Changing a minibinder for an EthD domain-containing protein

The target is an EthD domain-containing protein: MYKLIATWSAPPAAQLDEFERHYESVHAPAAAKVPHLRRIVLTRTADGLEGGRPGFHRVAEMLFDSPEALAESSRSDEWAAMRADAGEMVERFGVDLTVALGWETELPLGS

The starting binder: SEYTMEEALLDYMGDGSSPEAKEAAKEAAANAEEYIDENGNEMAVAVFNGIRYTLVKTDLGWFVISLKAQ

The predicted pose of the binder on its target:
Amino acid sequence: MYKLIATWSAPPAAQLDEFERHYESVHAPAAAKVPHLRRIVLTRTADGLEGGRPGFHRVAEMLFDSPEALAESSRSDEWAAMRADAGEMVERFGVDLTVALGWETELPLGS
Amino acid sequence: SEYTMEEALLDYMGDGSSPEAKEAAKEAAANAEEYIDENGNEMAVAVFNGIRYTLVKTDLGWFVISLKAQ
């Protein structure tokens, strides 16, 4: 499957609860509405094994059947609404957003 | 057809149908600085209203890969 990976830096500590509330009740639901979406997986990072933060606070992975399916979804009103909210979050919370695209390869386990 | 820088930026500028968002995207794209990265990728940086946008040119045109509050 083909995926979009969105990573968000941590907001200032004073805004953390408001960032999480907005992400969970506004942004993530907006992302879940885009057409052709097969799966969405959300991660909130914890403190790392090496005692430091990895440089991002939230990760979303949005899975599509192909690059063409993602491209078609990106032309939708739902995608535009998700992107508009993303821009507002960057401005409001002073966070960084990074987006990457690529093929998912699943490694079989066991045997 | 390929996405222009203006089209790629528009979604992040608010309601994409509004004259204000269209003008913001147009201004940001007009002031963008293009460069080639160390891997040969066509890149651009636009700064608008305290946000730094990084774009890469793909086979489908320009794509925003980073937003950073300044």

All effects on binding are estimated from computed structures, and neither has been tested by experiment.

Step 1. With V64I+L67A in the binder's fourth strand, computed binding goes down sharply. V64 only grazes target V99, while L67 rests against target V90 and L97 and forms a backbone hydrogen bond with L97. The variant cannot be placed reliably on the target. Losing leucine's nonpolar bulk is a plausible cause, though the two changes are not separated. The starting sequence remains the working design.

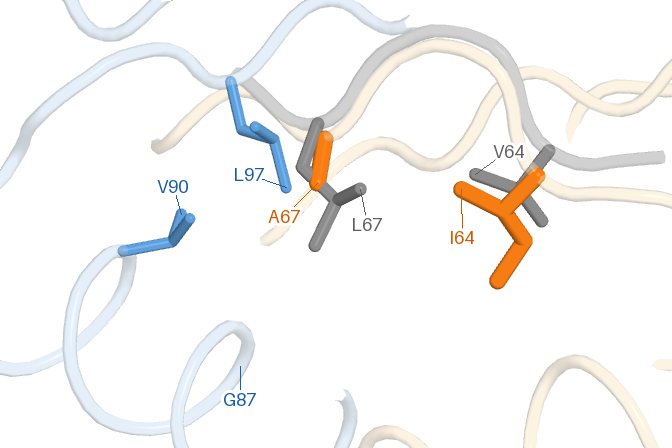
V64I+L67A near target G87, V90 and L97, with old side chains in gray, new ones in orange and target residues in blue. Here and below, any dashes link polar atoms that lie close in one sampled model; the discussion ignores those that don't recur across predictions.

Step 2. A8I, in the first helix, makes the binder far more likely to bind, by the model. Alanine has no lasting contact, whereas isoleucine reaches target R83, probably covering the nonpolar stretch of its side chain. Binder Y3 and N49 gain hydrogen bonds to target R83 and E91, respectively, although L67 loses its packing against target L97. A8I joins the working design.

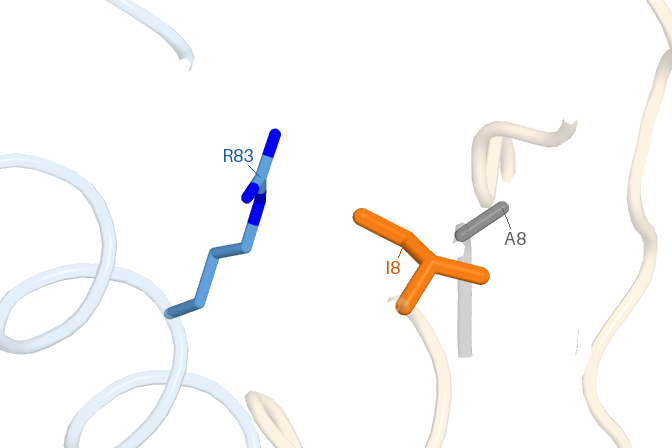
A8I beside target R83.

Step 3. The predicted effect of L60R, in a binder loop, is negative. Both residues touch target A71, but arginine brings a positive charge close to target R75, suggesting repulsion. Binder N49 also loses its hydrogen bond to target E91. Leucine stays.

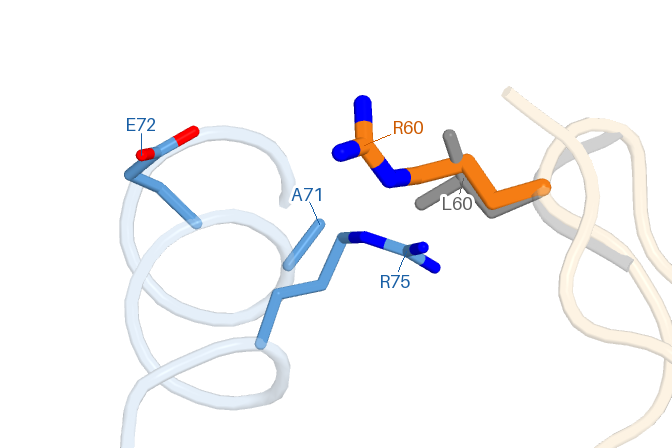
L60R with target A71, E72 and R75.

Step 4. L67F leaves the binder much less likely to bind, by the model. Leucine touches target V90 and pairs its backbone with target L97; with phenylalanine, no dependable arrangement of the complex emerges. The rigid ring may suit this surface poorly despite being nonpolar, and the change is dropped.

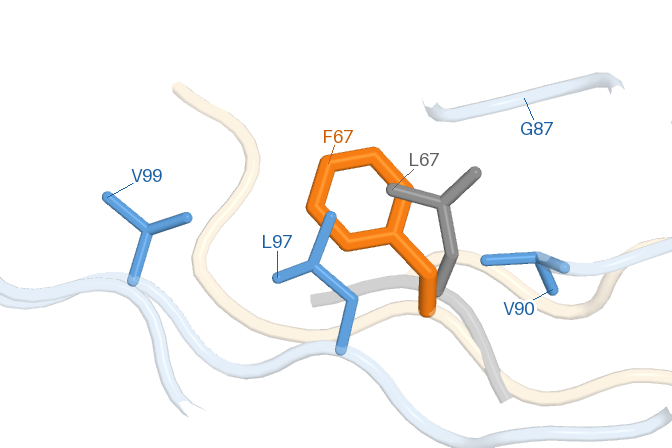
L67F among target G87, V90, L97 and V99.

Step 5. S66N, in the fourth strand, leaves computed binding about level. Serine skims target L97 and T98, while asparagine hydrogen bonds to target D96, T98 and the L97 backbone. Binder L67 regains its packing with L97, but binder A69 loses a backbone hydrogen bond to D96. The new bonds may only repay that loss and the cost of shedding water. Serine is retained.

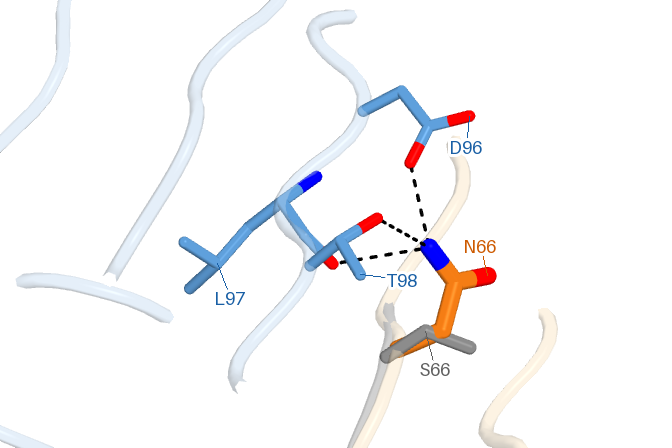
S66N alongside target D96, L97 and T98.

Step 6. The loop change N49G has an essentially neutral predicted effect. Glycine gives up asparagine's hydrogen bond to target E91 and puts nothing in its place, which suggests that the bond is worth little. The working design keeps N49.

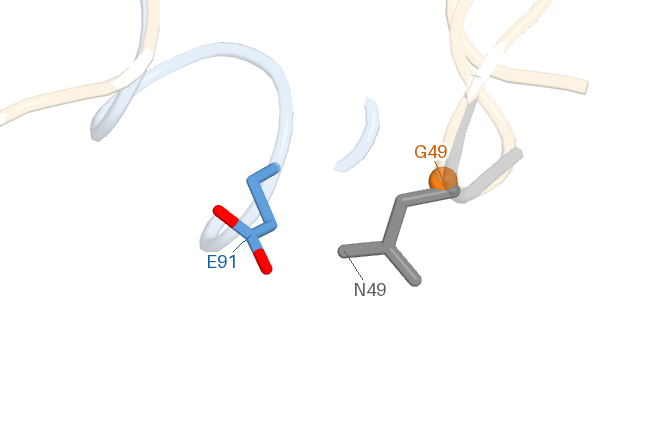
N49G near target E91.

Step 7. Computed binding goes down with I65A, in the fourth strand. Either residue makes the same backbone hydrogen bond with target V99, so the contacts do not explain the drop. Isoleucine, which favors strands more than alanine does, may help hold the binder in shape. It stays.

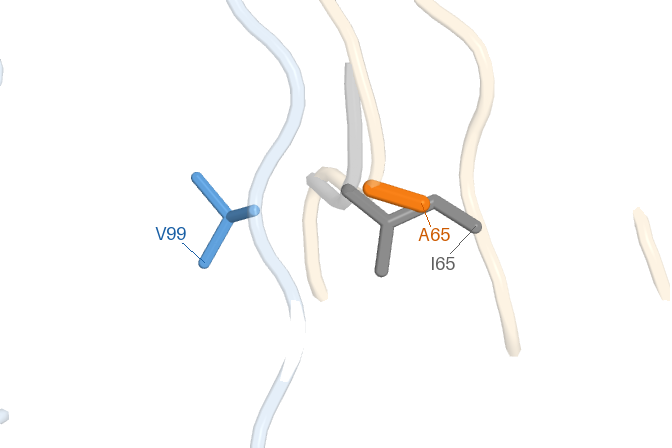
I65A next to target V99.

Step 8. For Y12T, in the first helix, the predicted effect is strongly negative. Threonine still touches target R83, but binder D11 loses its contact with R83 and its backbone bond to target A84, and binder N49 lets go of target E91. New contacts appear with target P67, R75 and A80, hinting that the binder sits differently without the ring. Tyrosine is kept.

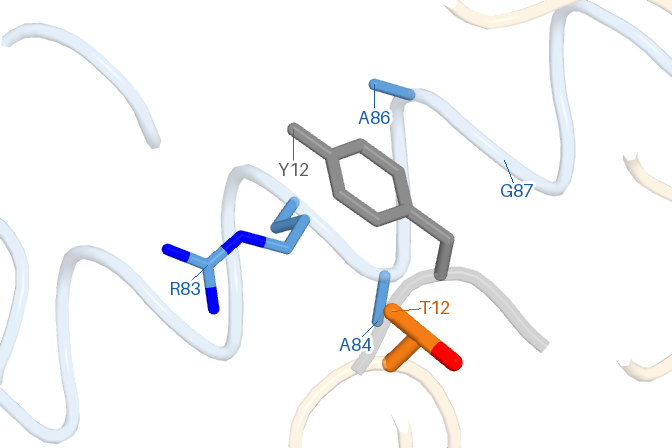
Y12T with target R83, A84, A86 and G87.

Step 9. G50K+V64A makes the binder more likely to bind, by the model. Neither old residue has a stable contact, and the new ones only brush the target: K50, in a loop, at E91 and A64, in the fourth strand, at V99. Elsewhere, binder Y12 gains target A86 and G87, and binder I51 trades target E91 for G87, while binder D11 and N49 each lose a contact. The benefit may come from this resettling, and neither change can be credited alone. Both are carried forward.

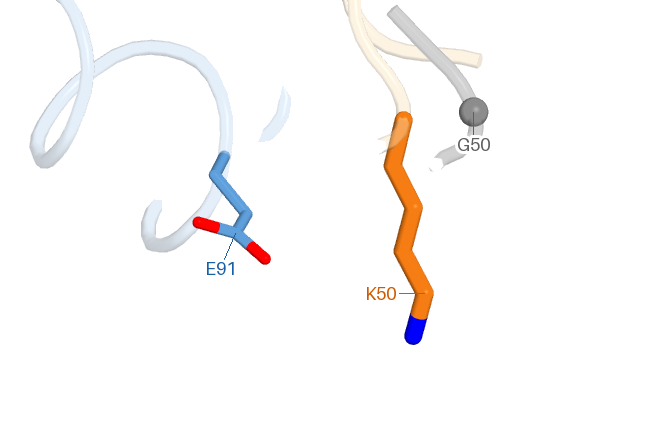
G50K beside target E91.

Step 10. Computed binding holds roughly steady with L67I. Isoleucine preserves the packing that leucine now has with target V90 and L97, along with the backbone bond to L97. A branched, nonpolar residue of the same size seems an acceptable substitute, but L67 remains in the working design.

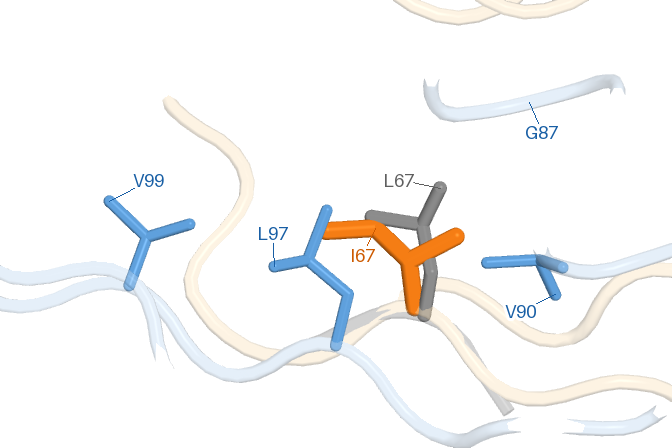
L67I among target G87, V90, L97 and V99.

Step 11. With L67E, the binder is far less likely to bind, by the model. Leucine's place against target V90 and L97 is an oily one, where burying a negative charge would probably be costly. The glutamate variant has no convincing bound position and is set aside.

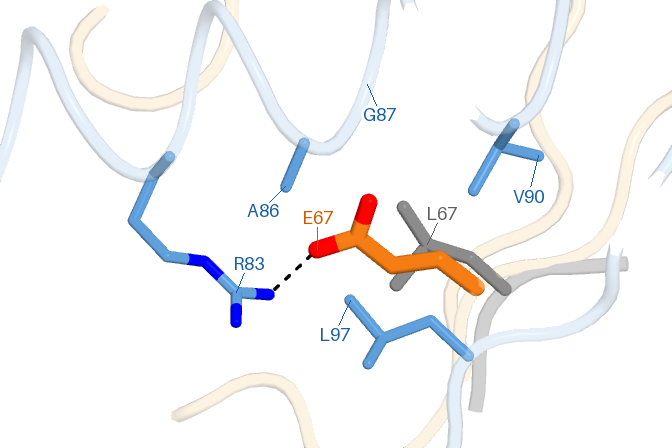
L67E with target R83, A86, G87, V90 and L97.

Step 12. Computed binding goes up with L60E. Glutamate keeps leucine's contact with target A71 and adds a salt bridge to target R75, while binder F63 settles against target V99 and L101. Since arginine here has the opposite effect in step 3, charge pairing is the likely explanation. E60 enters the working design.

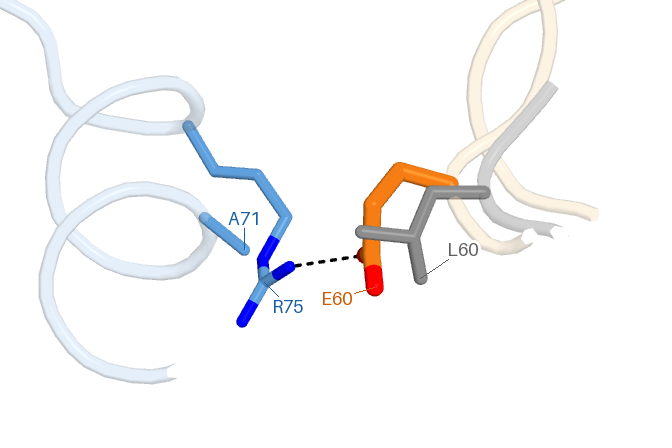
L60E near target A71 and R75.

Step 13. F63G+L67F, both in the fourth strand, has a large negative predicted effect. Glycine removes the ring that lies on target V99 and L101 and may also loosen the strand. F67 retains leucine's contacts with target V90 and L97, but L67F alone is already damaging in step 4, so the share due to F63G is unknown. Neither is kept.

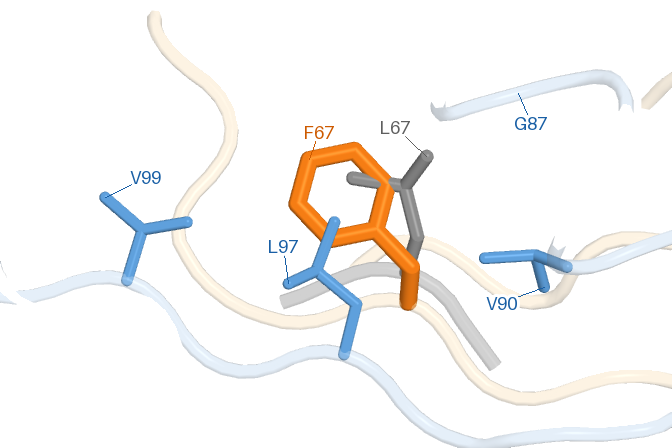
L67F alongside target G87, V90, L97 and V99.

Step 14. Y12S+S66I sends computed binding down steeply. Tyrosine lies across target R83, A86 and G87, whereas serine hardly reaches that helix, and binder Y3 loses its hydrogen bond to R83. Binder position 66 makes only glancing contact before and after. A new salt bridge from binder K68 to target D96 does not compensate. Step 8 points to the missing ring, though S66I may contribute, and both changes are discarded.

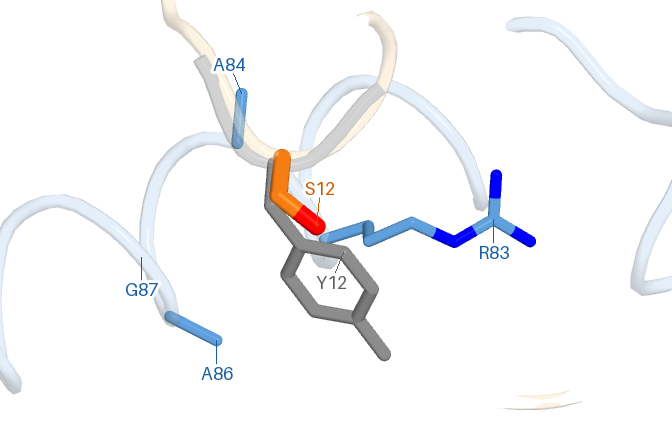
Y12S with target R83, A84, A86 and G87.

Step 15. By the model, L67W makes binding much less likely. Tryptophan keeps leucine's contacts and even extends to target V99, but binder Y12 comes away from target A86 and G87, and binder E60 from target A71. The bulky ring may wedge other parts of the interface apart. Leucine stays.

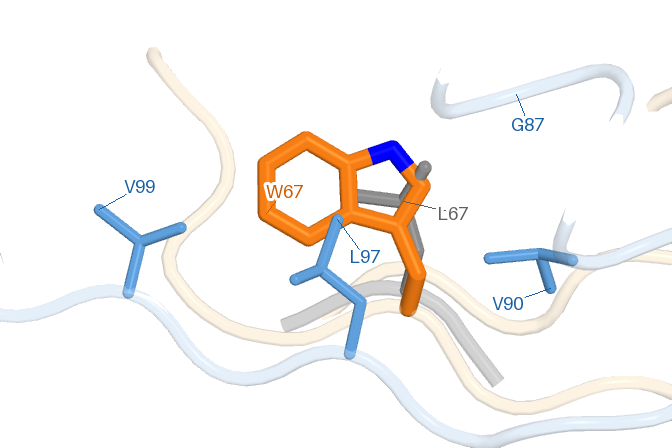
L67W among target G87, V90, L97 and V99.

Step 16. N49G, tried again on the current working design, leaves computed binding about the same. By now asparagine only brushes target E91, so there seems little to lose when glycine drops that contact. Binder K50 and I51 close in on E91, while binder Y12 and L67 give up some packing. The change is not adopted.

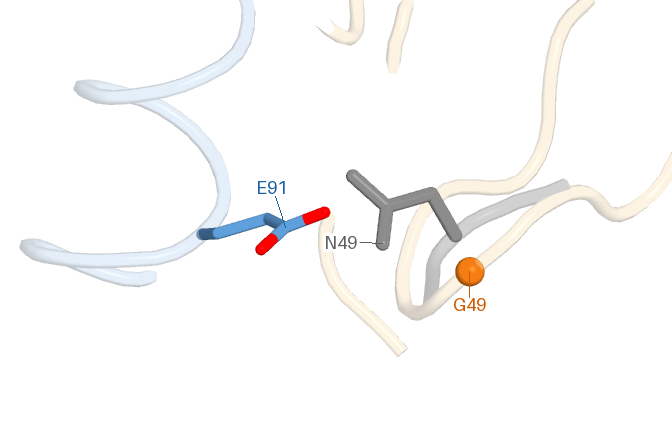
N49G beside target E91.

Step 17. The predicted effect of I65M+A69I is heavily negative. In the working design, I65 pairs its backbone with target V99, and the small A69 nestles against target V90 and G94. The variant's placement is too uncertain to give contacts. Isoleucine may crowd the end of the strand, or methionine may unsettle its middle, and this step cannot tell which. Both are dropped.

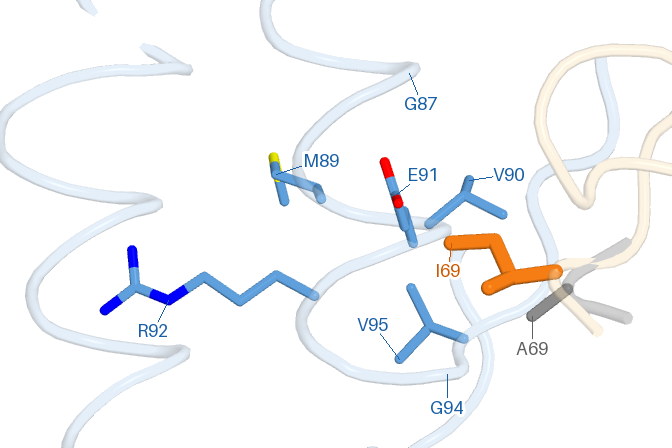
A69I, with the variant laid onto the earlier design's pose, near target residues including V90, E91 and G94.

Step 18. Computed binding goes far down with Y12D. Aspartate forms a salt bridge with target R83 but gives up tyrosine's packing across target R83, A86 and G87. Binder Y3 and D11 also lose contacts with R83, as does binder L67 with target L97. A matching charge apparently cannot replace the ring's broad surface, and Y12 stays.

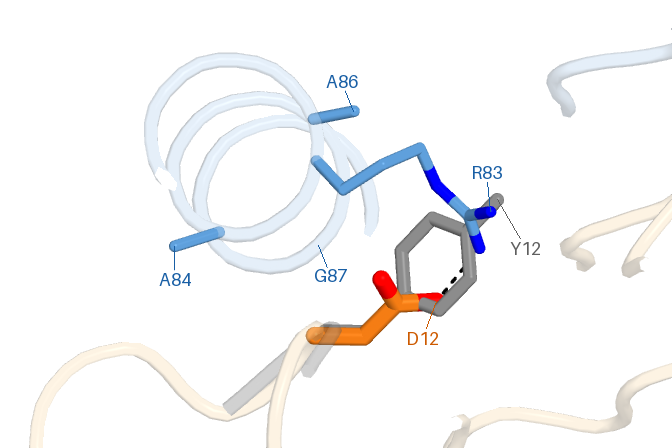
Y12D with target R83, A84, A86 and G87.

Step 19. The reversal I8A makes the binder less likely to bind, by the model. Alanine loses isoleucine's contact with target R83, and farther away, binder E60 and F63 slip off target A71 and V99, respectively. This agrees with step 2 and suggests that the larger side chain still matters. I8 is retained.

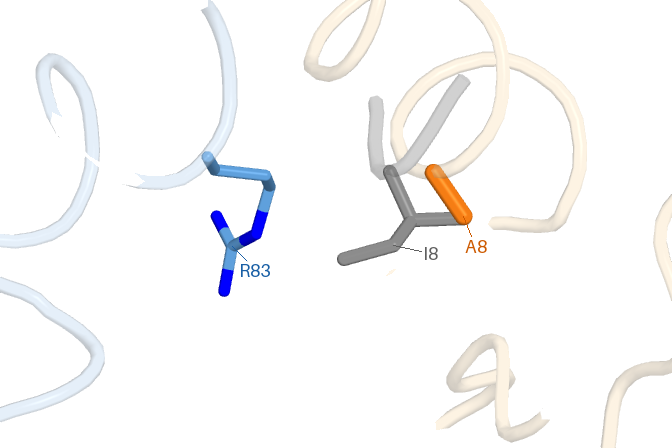
I8A beside target R83.

The best design overall comes from step 12 and carries A8I+G50K+L60E+V64A. By the model, it is far more likely to bind than the starting binder, and its interface is predicted with confidence.

Its sequence: SEYTMEEILLDYMGDGSSPEAKEAAKEAAANAEEYIDENGNEMAVAVFNKIRYTLVKTDEGWFAISLKAQ

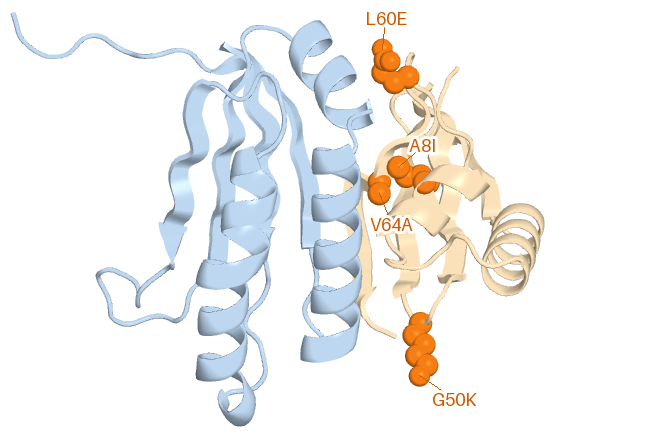
The whole final complex, with the target in pale blue, the binder in pale orange and side chains that differ from the start as orange spheres.

The predictions favor a binder that pairs a strand with the target's backbone at L97 and V99 and covers the neighboring helix from R83 to V90. On the binder's strand, position 67 needs a medium-sized, branched, nonpolar residue, either leucine or isoleucine. Aromatic rings and glutamate are best avoided there, and probably alanine too. Isoleucine is preferred to alanine at position 65. Binder F63, over target V99 and L101, and a small residue at position 69 look worth keeping, although both are tested only in paired changes.

On the binder's helix, the predictions favor isoleucine at position 8 against target R83 and tyrosine at position 12 across target R83, A86 and G87, where small polar or acidic replacements fare badly. At loop position 60, facing target R75, they favor a negative charge and disfavor a positive one. K50 and A64 help as a pair, perhaps indirectly. Hydrogen bonds from binder positions 49 and 66 make little predicted difference, so close-fitting packing comes first, with charge pairs added where they leave that packing intact.